Target, an SH3 domain-containing protein from Oscillatoriales: MPQPKIYPHIIPAILAAYTILSSAALANQPPPPDAKGRFYNIDWPTWRVVDRDPRGLNCRRGPGINHSIVTRLRLMTLLTPVTPRRLEVDKDGDPWMEVRLSNGGSCFISANTWYVMPSWEEQGRR

Starting binder, a nanobody of 118 residues: QVQLVESGGGLVQAGGSLRLSCVVSGSDFGIYGMGWYRQAPGKQRELVAAIPGYIITNYVDSVKGRFTISKDNAKKTVYLQMNSLKPEDTADYFCNLWRPDSPAFDVWGQGTQVTVSS

Structure prediction before any mutation:
Amino acid sequence: MPQPKIYPHIIPAILAAYTILSSAALANQPPPPDAKGRFYNIDWPTWRVVDRDPRGLNCRRGPGINHSIVTRLRLMTLLTPVTPRRLEVDKDGDPWMEVRLSNGGSCFISANTWYVMPSWEEQGRR
Amino acid sequence: QVQLVESGGGLVQAGGSLRLSCVVSGSDFGIYGMGWYRQAPGKQRELVAAIPGYIITNYVDSVKGRFTISKDNAKKTVYLQMNSLKPEDTADYFCNLWRPDSPAFDVWGQGTQVTVSS
Repeated sequence: MPQPKIYPHIIPAILAAYTILSSAALANQPPPPDAKGRFYNIDWPTWRVVDRDPRGLNCRRGPGINHSIVTRLRLMTLLTPVTPRRLEVDKDGDPWMEVRLSNGGSCFISANTWYVMPSWEEQGRR
Repeated sequence: QVQLVESGGGLVQAGGSLRLSCVVSGSDFGIYGMGWYRQAPGKQRELVAAIPGYIITNYVDSVKGRFTISKDNAKKTVYLQMNSLKPEDTADYFCNLWRPDSPAFDVWGQGTQVTVSS
């Protein structure tokens, strides 16, 4: 499957910020998803839950839907990947991201534009 | 089990329009990622348009501004509106659906042929 072109229709200001920030000579763009919204690159500091399921986004003990749910994450929650940033691929080749929990633990979410998007907002500055 | 039925293909003159439809059977329509792909004779299947998230749409560059993907949750239908058609748009068009937490196990329709004459 060819990867979709990255047209950040959601974050149009990224290109403007990129051109303005001269002190960020190594200016970054969020990692692109593929055509099915999968993120195989999660090298970005902060992510945001975009899952509109009113029950919340399932965060699991391991990578894959066959792992038990540790907790559910609410829409708009800011997330930080575990360091070093851990991307796991499940048995079917689909990507999962390990994220930190406020209680010091961690769990896995599907790394997909249906559930999570890169964020420019930094954790701890809310 | 999810089933997909495409329709709306046919023969059209260059510059014309077609609207493709993909009717989805099943109870969970709102949870699927969706896309249209096409395959011309002797070529690999390529992405045309996709809705891989709630607020994201993707298009291949060659169709931007001419094609629009949309969905109607009440009718469990995915559409591809194709305007300003060109002979190079001639292909079999396939609807594709996947669950976002298991995208590797996607579902394909049988396709609908679009032929654009000059």

The site is mostly loops. It includes a charged region around target K36, R38, D92 and D94, and a more hydrophobic surface around target V50, W114, Y115 and M117. The nanobody meets it mainly through its CDR2 and CDR3 loops. Numbering is sequential along each chain and follows no antibody scheme.

All structures and binding outcomes here are computed predictions, not measurements. Each candidate is compared with the parent, the best design so far.

## Candidate 1

Problem: Which is predicted to bind more strongly, the P103F variant or the parent?

Solution: The parent, by far. In CDR3, P103 rests against target K36, R38 and D94, with a backbone hydrogen bond to K36. With phenylalanine, the binder cannot be placed reliably. The large aromatic ring may fit poorly among these charged residues.

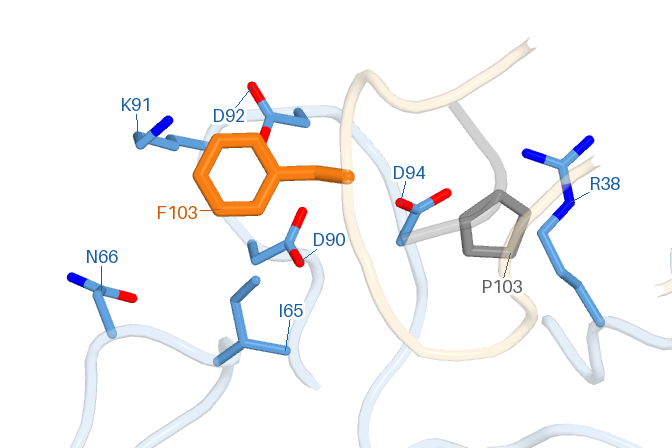
P103F laid onto the parent's pose, with the old side chain gray, the new one orange and target residues, including R38, D92 and D94, blue. Dashes in these pictures mark polar contacts in a single prediction; the text counts only contacts that most of the models share.

## Candidate 2

Problem: Is predicted binding stronger or weaker with I31S+Y54P?

Solution: Stronger, and this becomes the parent. CDR1 position 31 only grazes target W114 before and after. In CDR2, Y54 contacts target D51, R52 and W114 and hydrogen-bonds to W114. Proline gives up that bond and lies against target V50, R52 and W114. Binder I55 also reaches target V50, while binder A104 stops packing against target D92. A compact ring may suit this hydrophobic patch, but the comparison cannot separate the swaps.

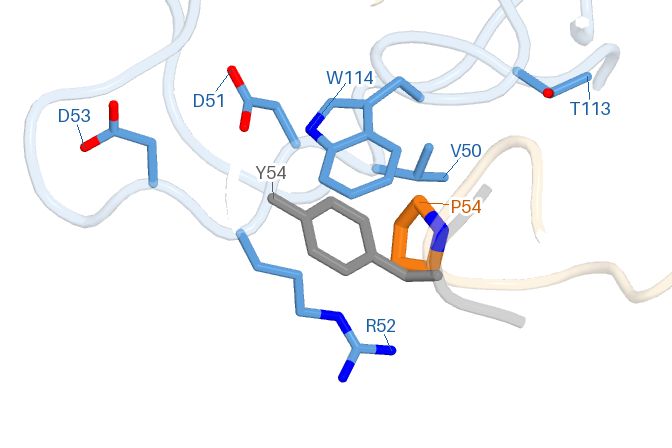
Y54P with target V50, D51, R52 and W114.

## Candidate 3

Problem: How is D101A+F105L expected to affect recognition of the target?

Solution: Predicted recognition suffers greatly, so the parent stays. In CDR3, D101 contacts target I65 and Y115, with a backbone hydrogen bond to Y115. Alanine instead touches target W96 and bonds through its backbone to target D94. F105 rests on target D92, whereas leucine finds no lasting partner. Nearby contacts rearrange, and binder P100 leaves target W114. The loop seems to sit less well, and either swap could be responsible.

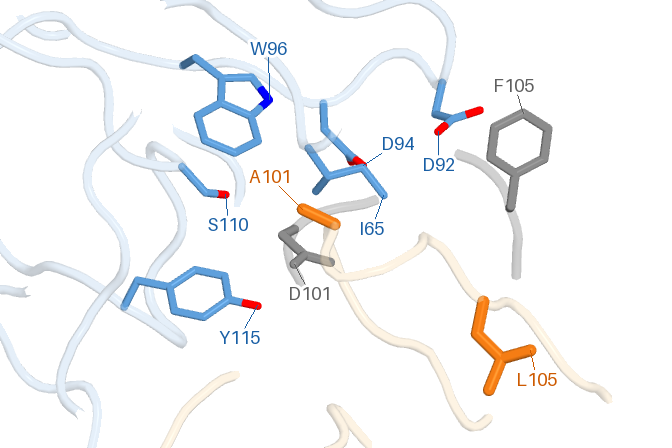
D101A+F105L with target I65, D92, D94, W96 and Y115.

## Candidate 4

Problem: Does G30S hurt or help modelled binding?

Solution: It helps, and the swap is carried forward. This CDR1 position only brushes target W114 as either glycine or serine, and binder I56 loses its contact with target M117. The contacts do not explain the gain, although serine might steady the loop by being less flexible.

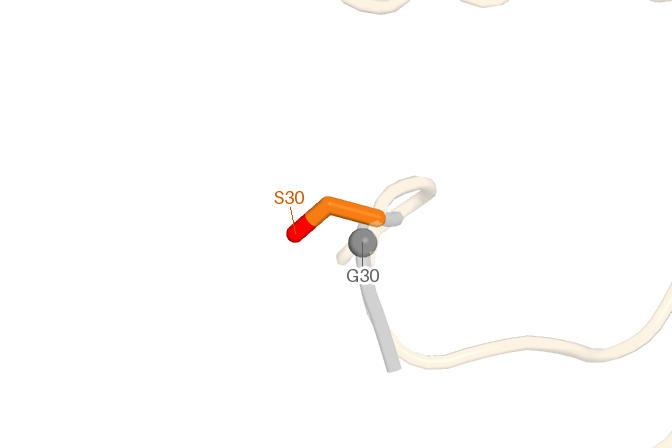
G30S, with no target residue near enough to draw.

## Candidate 5

Problem: What does I55R do to predicted affinity?

Solution: It decreases, and the swap is dropped. In CDR2, I55 lies against the hydrophobic target residues V50 and M117. Arginine loses those contacts and brings a positive charge close to target R52. Binder P52 and P54 also lose target G37 and V50 respectively, though binder I56 regains target M117. Repulsion and poorer packing are the likely costs.

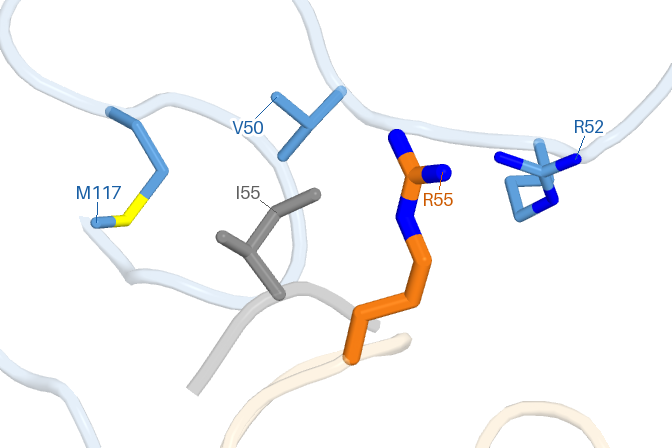
I55R with target V50, R52 and M117.

## Candidate 6

Problem: How does D106L rank against the parent?

Solution: The parent is predicted to bind far more strongly. In CDR3, D106 forms a salt bridge with target K36. Leucine still touches that lysine but cannot pair with its charge. The pose shifts, binder W98 and D101 lose hydrogen bonds to target K36 and Y115 respectively, and binder P54 leaves target V50. The charge pair probably helps position the whole binder.

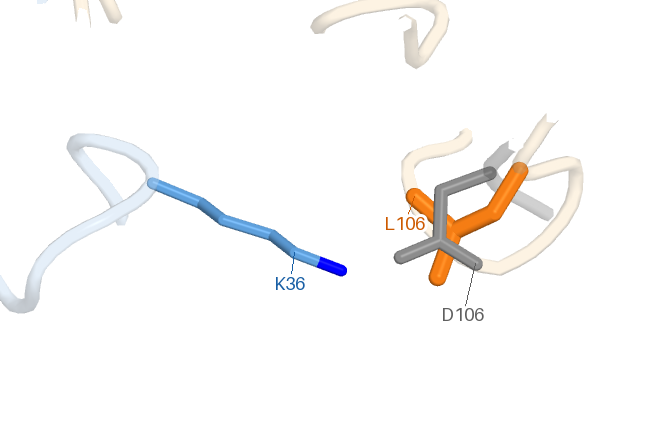
D106L with target K36.

## Candidate 7

Problem: Is the S31T variant's predicted binding stronger or weaker?

Solution: Neither; it is about equal, and S31 stays. Both serine and threonine make only glancing contact with target W114. At this edge of the interface, an extra methyl group in CDR1 appears to matter little.

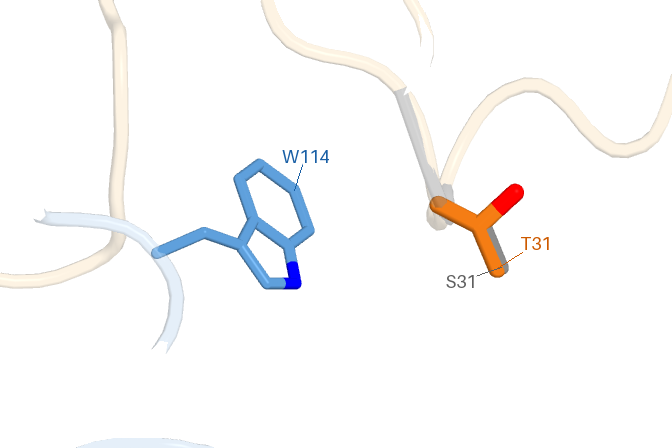
S31T with target W114.

## Candidate 8

Problem: What does G53L+F105L mean for recognition of the target?

Solution: Predicted recognition suffers badly, and neither swap is kept. In the parent, G53 in CDR2 skims target T113 and W114, and F105 in CDR3 contacts target D92. The variant has no dependable pose from which to read new contacts. Leucine at 53 may crowd the interface or distort the loop, but its effect cannot be separated from that of F105L.

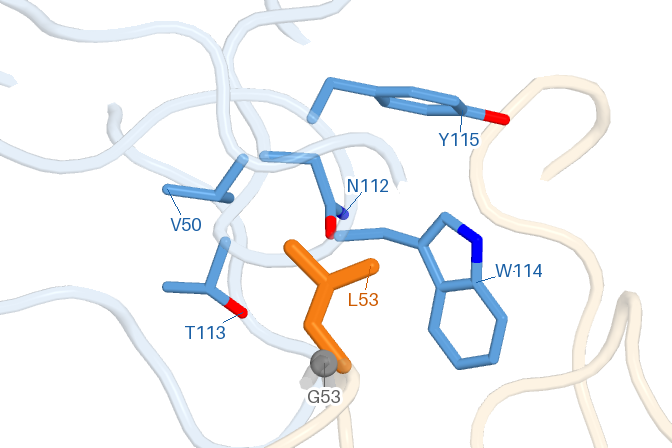
G53L laid onto the parent's pose, with target V50, T113, W114 and Y115.

## Candidate 9

Problem: Does P54S help or hurt predicted binding?

Solution: It hurts greatly, so proline stays. In CDR2, P54 fits against target V50, R52 and W114, while serine scarcely reaches the latter two. Contact with target M117 passes from binder I55 to I56. This single swap suggests that proline's nonpolar ring, its rigid backbone or both matter here.

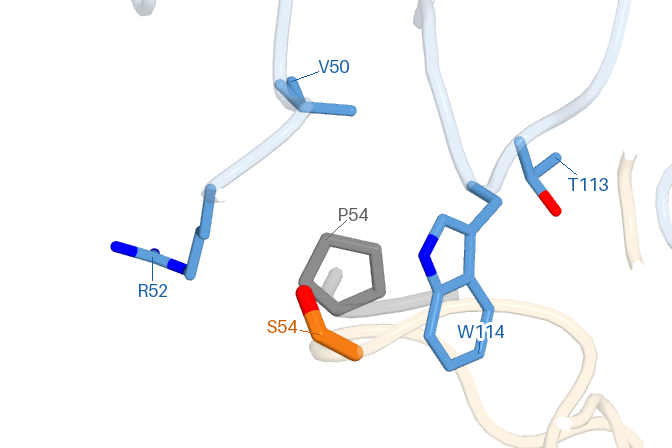
P54S with target V50, R52, T113 and W114.

## Candidate 10

Problem: What is the effect of G53V on affinity?

Solution: Predicted affinity falls sharply, and the parent stands. Glycine lightly touches target T113 and W114, and with valine no reliable placement emerges. Here a larger side chain at 53 is damaging on its own. CDR2 may need glycine's small size, or the backbone angles it allows between binder P52 and P54.

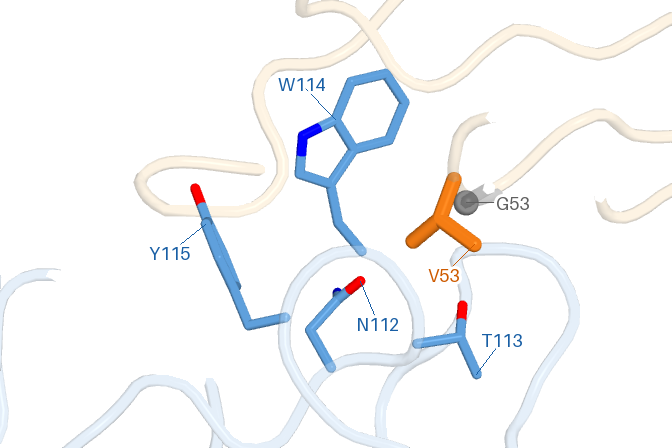
G53V laid onto the parent's pose, with target N112, T113, W114 and Y115.

## Candidate 11

Problem: Which should bind more strongly, the P100H variant or the parent?

Solution: The parent, by a wide predicted margin. In CDR3, P100 sits against target W114 and Y115, with backbone hydrogen bonds to target S110 and N112. Histidine keeps all but the S110 bond, yet binder P54 and D101 lose their packing against target R52 and Y115 respectively. A larger residue without proline's backbone constraint may unsettle both loops.

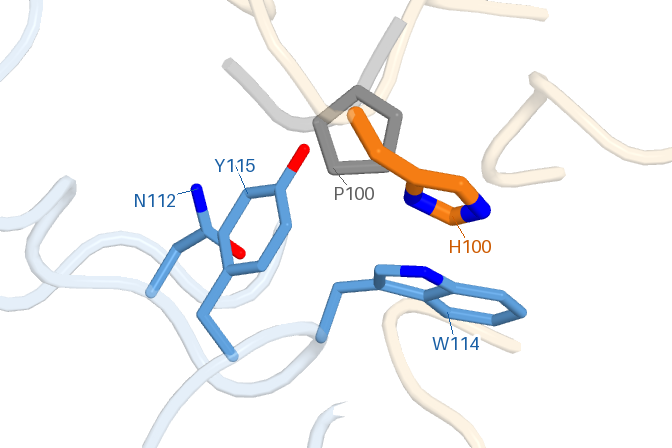
P100H with target N112, W114 and Y115.

## Candidate 12

Problem: Does P103S make modelled binding stronger or weaker?

Solution: Stronger, and this is the new parent. Proline's packing against target K36, R38 and D94 and its backbone bond to K36 give way to serine's side-chain and backbone hydrogen bonds with D94. Binder N58 gains a hydrogen bond to the backbone of target A35, and binder N96 gains one to target K36. In exchange, binder D101 and A104 lose backbone bonds, and binder F105 leaves target D92. A small hydrogen-bond donor seems to suit this acidic spot better than proline or bulky phenylalanine.

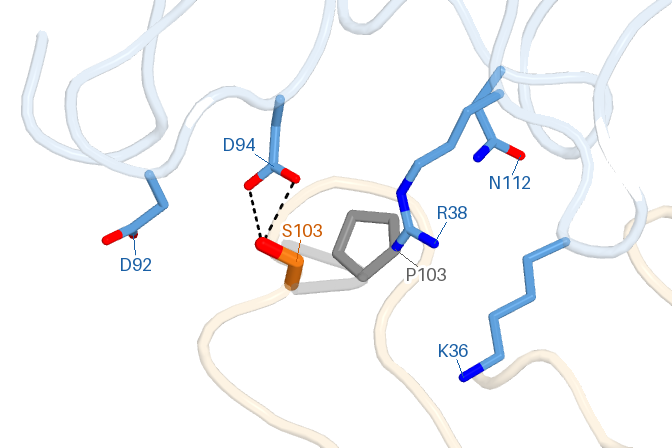
P103S with target K36, R38, D92 and D94.

## Candidate 13

Problem: Can you explain how P100R affects recognition of the target?

Solution: Predicted recognition suffers severely, and the swap is dropped. Arginine retains proline's backbone bond to target N112 and its contacts with target W114 and Y115, but no longer packs against N112. In CDR2, P52 loses its backbone bond to target T113, and P54 loses target V50 and R52. As with histidine, the cost appears to spread to the neighbouring loop.

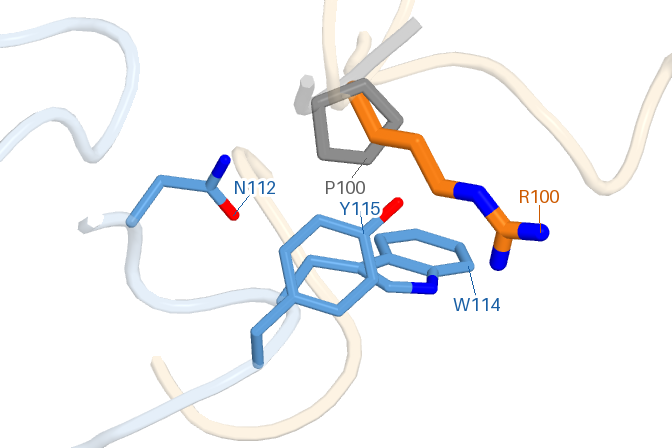
P100R with target N112, W114 and Y115.

## Candidate 14

Problem: Is S31N expected to hurt or help binding?

Solution: Neither, so the parent stays. Serine grazes target W114, and asparagine adds only faint contact with target D53 and R55. Like threonine, it seems to find no firm partner from this CDR1 position.

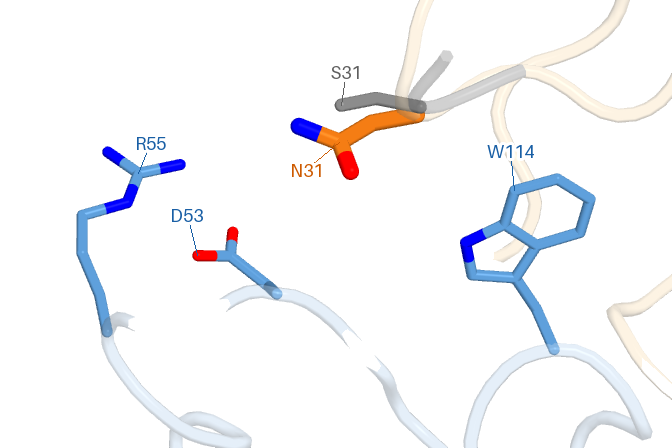
S31N with target D53, R55 and W114.

## Candidate 15

Problem: How does S30Y+D106E affect predicted affinity?

Solution: There is no discernible effect, and the pair is not kept. Tyrosine at CDR1 position 30 remains, like serine, on the fringe of target W114. Glutamate at CDR3 position 106 preserves the salt bridge with target K36. Binder R99 gains contact with target I65, without evident benefit.

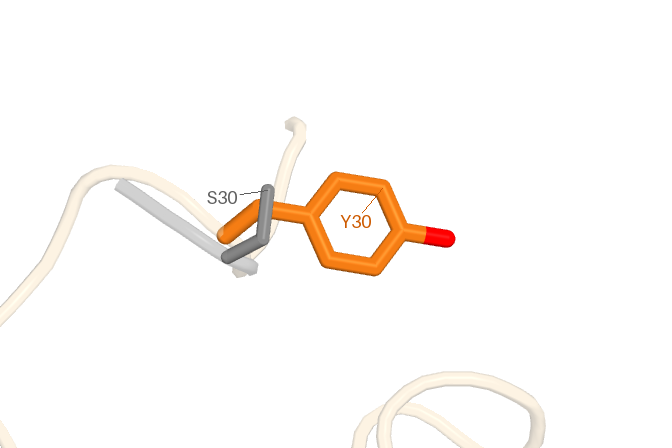
S30Y, with no target residue near enough to draw.

## Candidate 16

Problem: How does D106E alone rank against the parent?

Solution: Their predicted binding looks equivalent, and D106 stays. Either acid forms the salt bridge with target K36. Binder R99 reaches target I65 but also nears the like-charged target R60, and binder S103 gains a hydrogen bond to the backbone of target D92. Set beside D106L, this suggests that charge matters more than side-chain length.

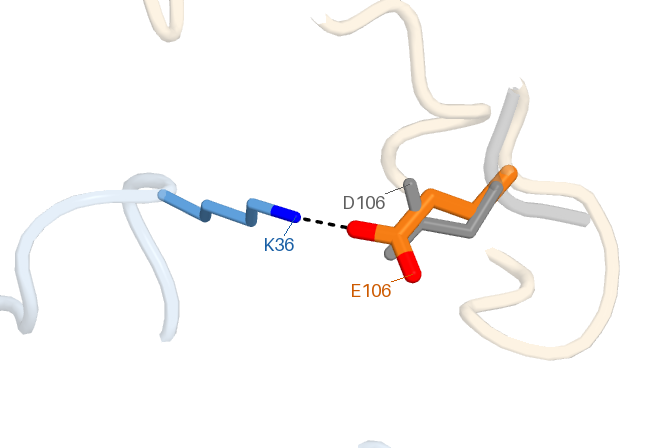
D106E with target K36.

## Candidate 17

Problem: Is the P100L variant predicted to bind more strongly or more weakly?

Solution: Far more weakly, so the parent stays. P100 nestles against target N112, W114 and Y115, with a backbone bond to N112, whereas the leucine variant has no trustworthy pose. Since histidine and arginine also fare poorly, proline's compact, constrained shape is probably what counts, and hydrophobicity alone does not replace it.

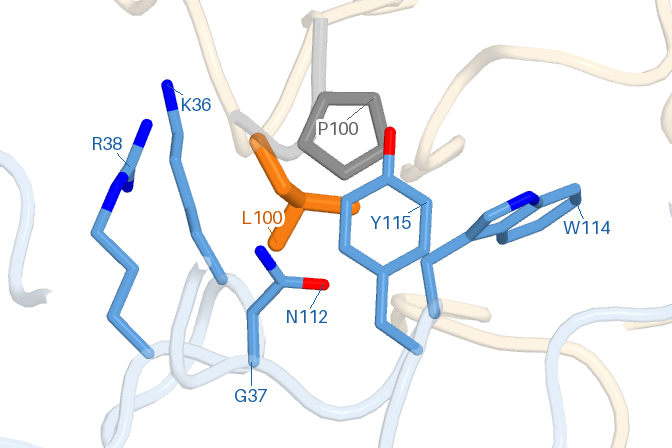
P100L with target K36, R38, N112, W114 and Y115.

## What the target wants

The overall best is candidate 12, which carries G30S+I31S+Y54P+P103S. It has a confidently modelled interface and is predicted to bind far better than the starting nanobody.

Its sequence: QVQLVESGGGLVQAGGSLRLSCVVSGSDFSSYGMGWYRQAPGKQRELVAAIPGPIITNYVDSVKGRFTISKDNAKKTVYLQMNSLKPEDTADYFCNLWRPDSSAFDVWGQGTQVTVSS

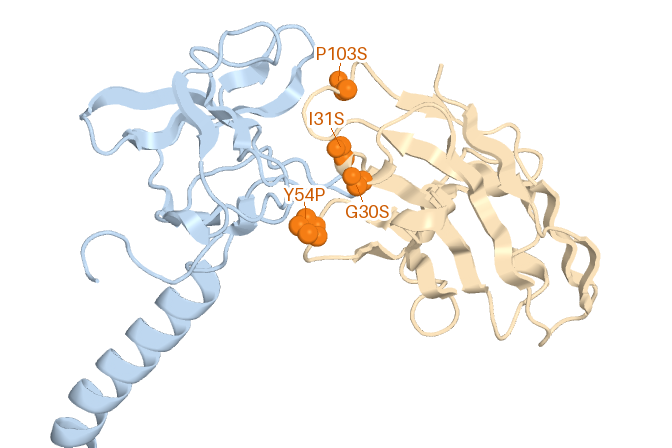
The whole final complex, with the target pale blue, the binder pale orange and side chains that differ from the start as orange spheres.

The predictions favor an interface carried by CDR2 and CDR3. In CDR2, they favor glycine at 53, proline at 54 against target V50, R52 and W114, and hydrophobic isoleucine at 55 beside target V50. In CDR3, they favor proline at 100 against target W114 and Y115, a small hydrogen-bonding serine at 103 for target D94, and either acid at 106 for target K36.

Binder P52, N96 and W98 also meet target K36, but are never varied. Binder D101 contacts target I65, W96 and Y115, though no single swap isolates its role or that of binder F105. CDR1 is peripheral and more tolerant: serine is preferred to glycine at 30, and serine, threonine and asparagine do about equally well at 31.

The predictions argue against bulk at binder positions 53 and 103, serine at 54, a positive charge at 55, replacing proline at 100, the D101A+F105L pair, and removing the negative charge at 106.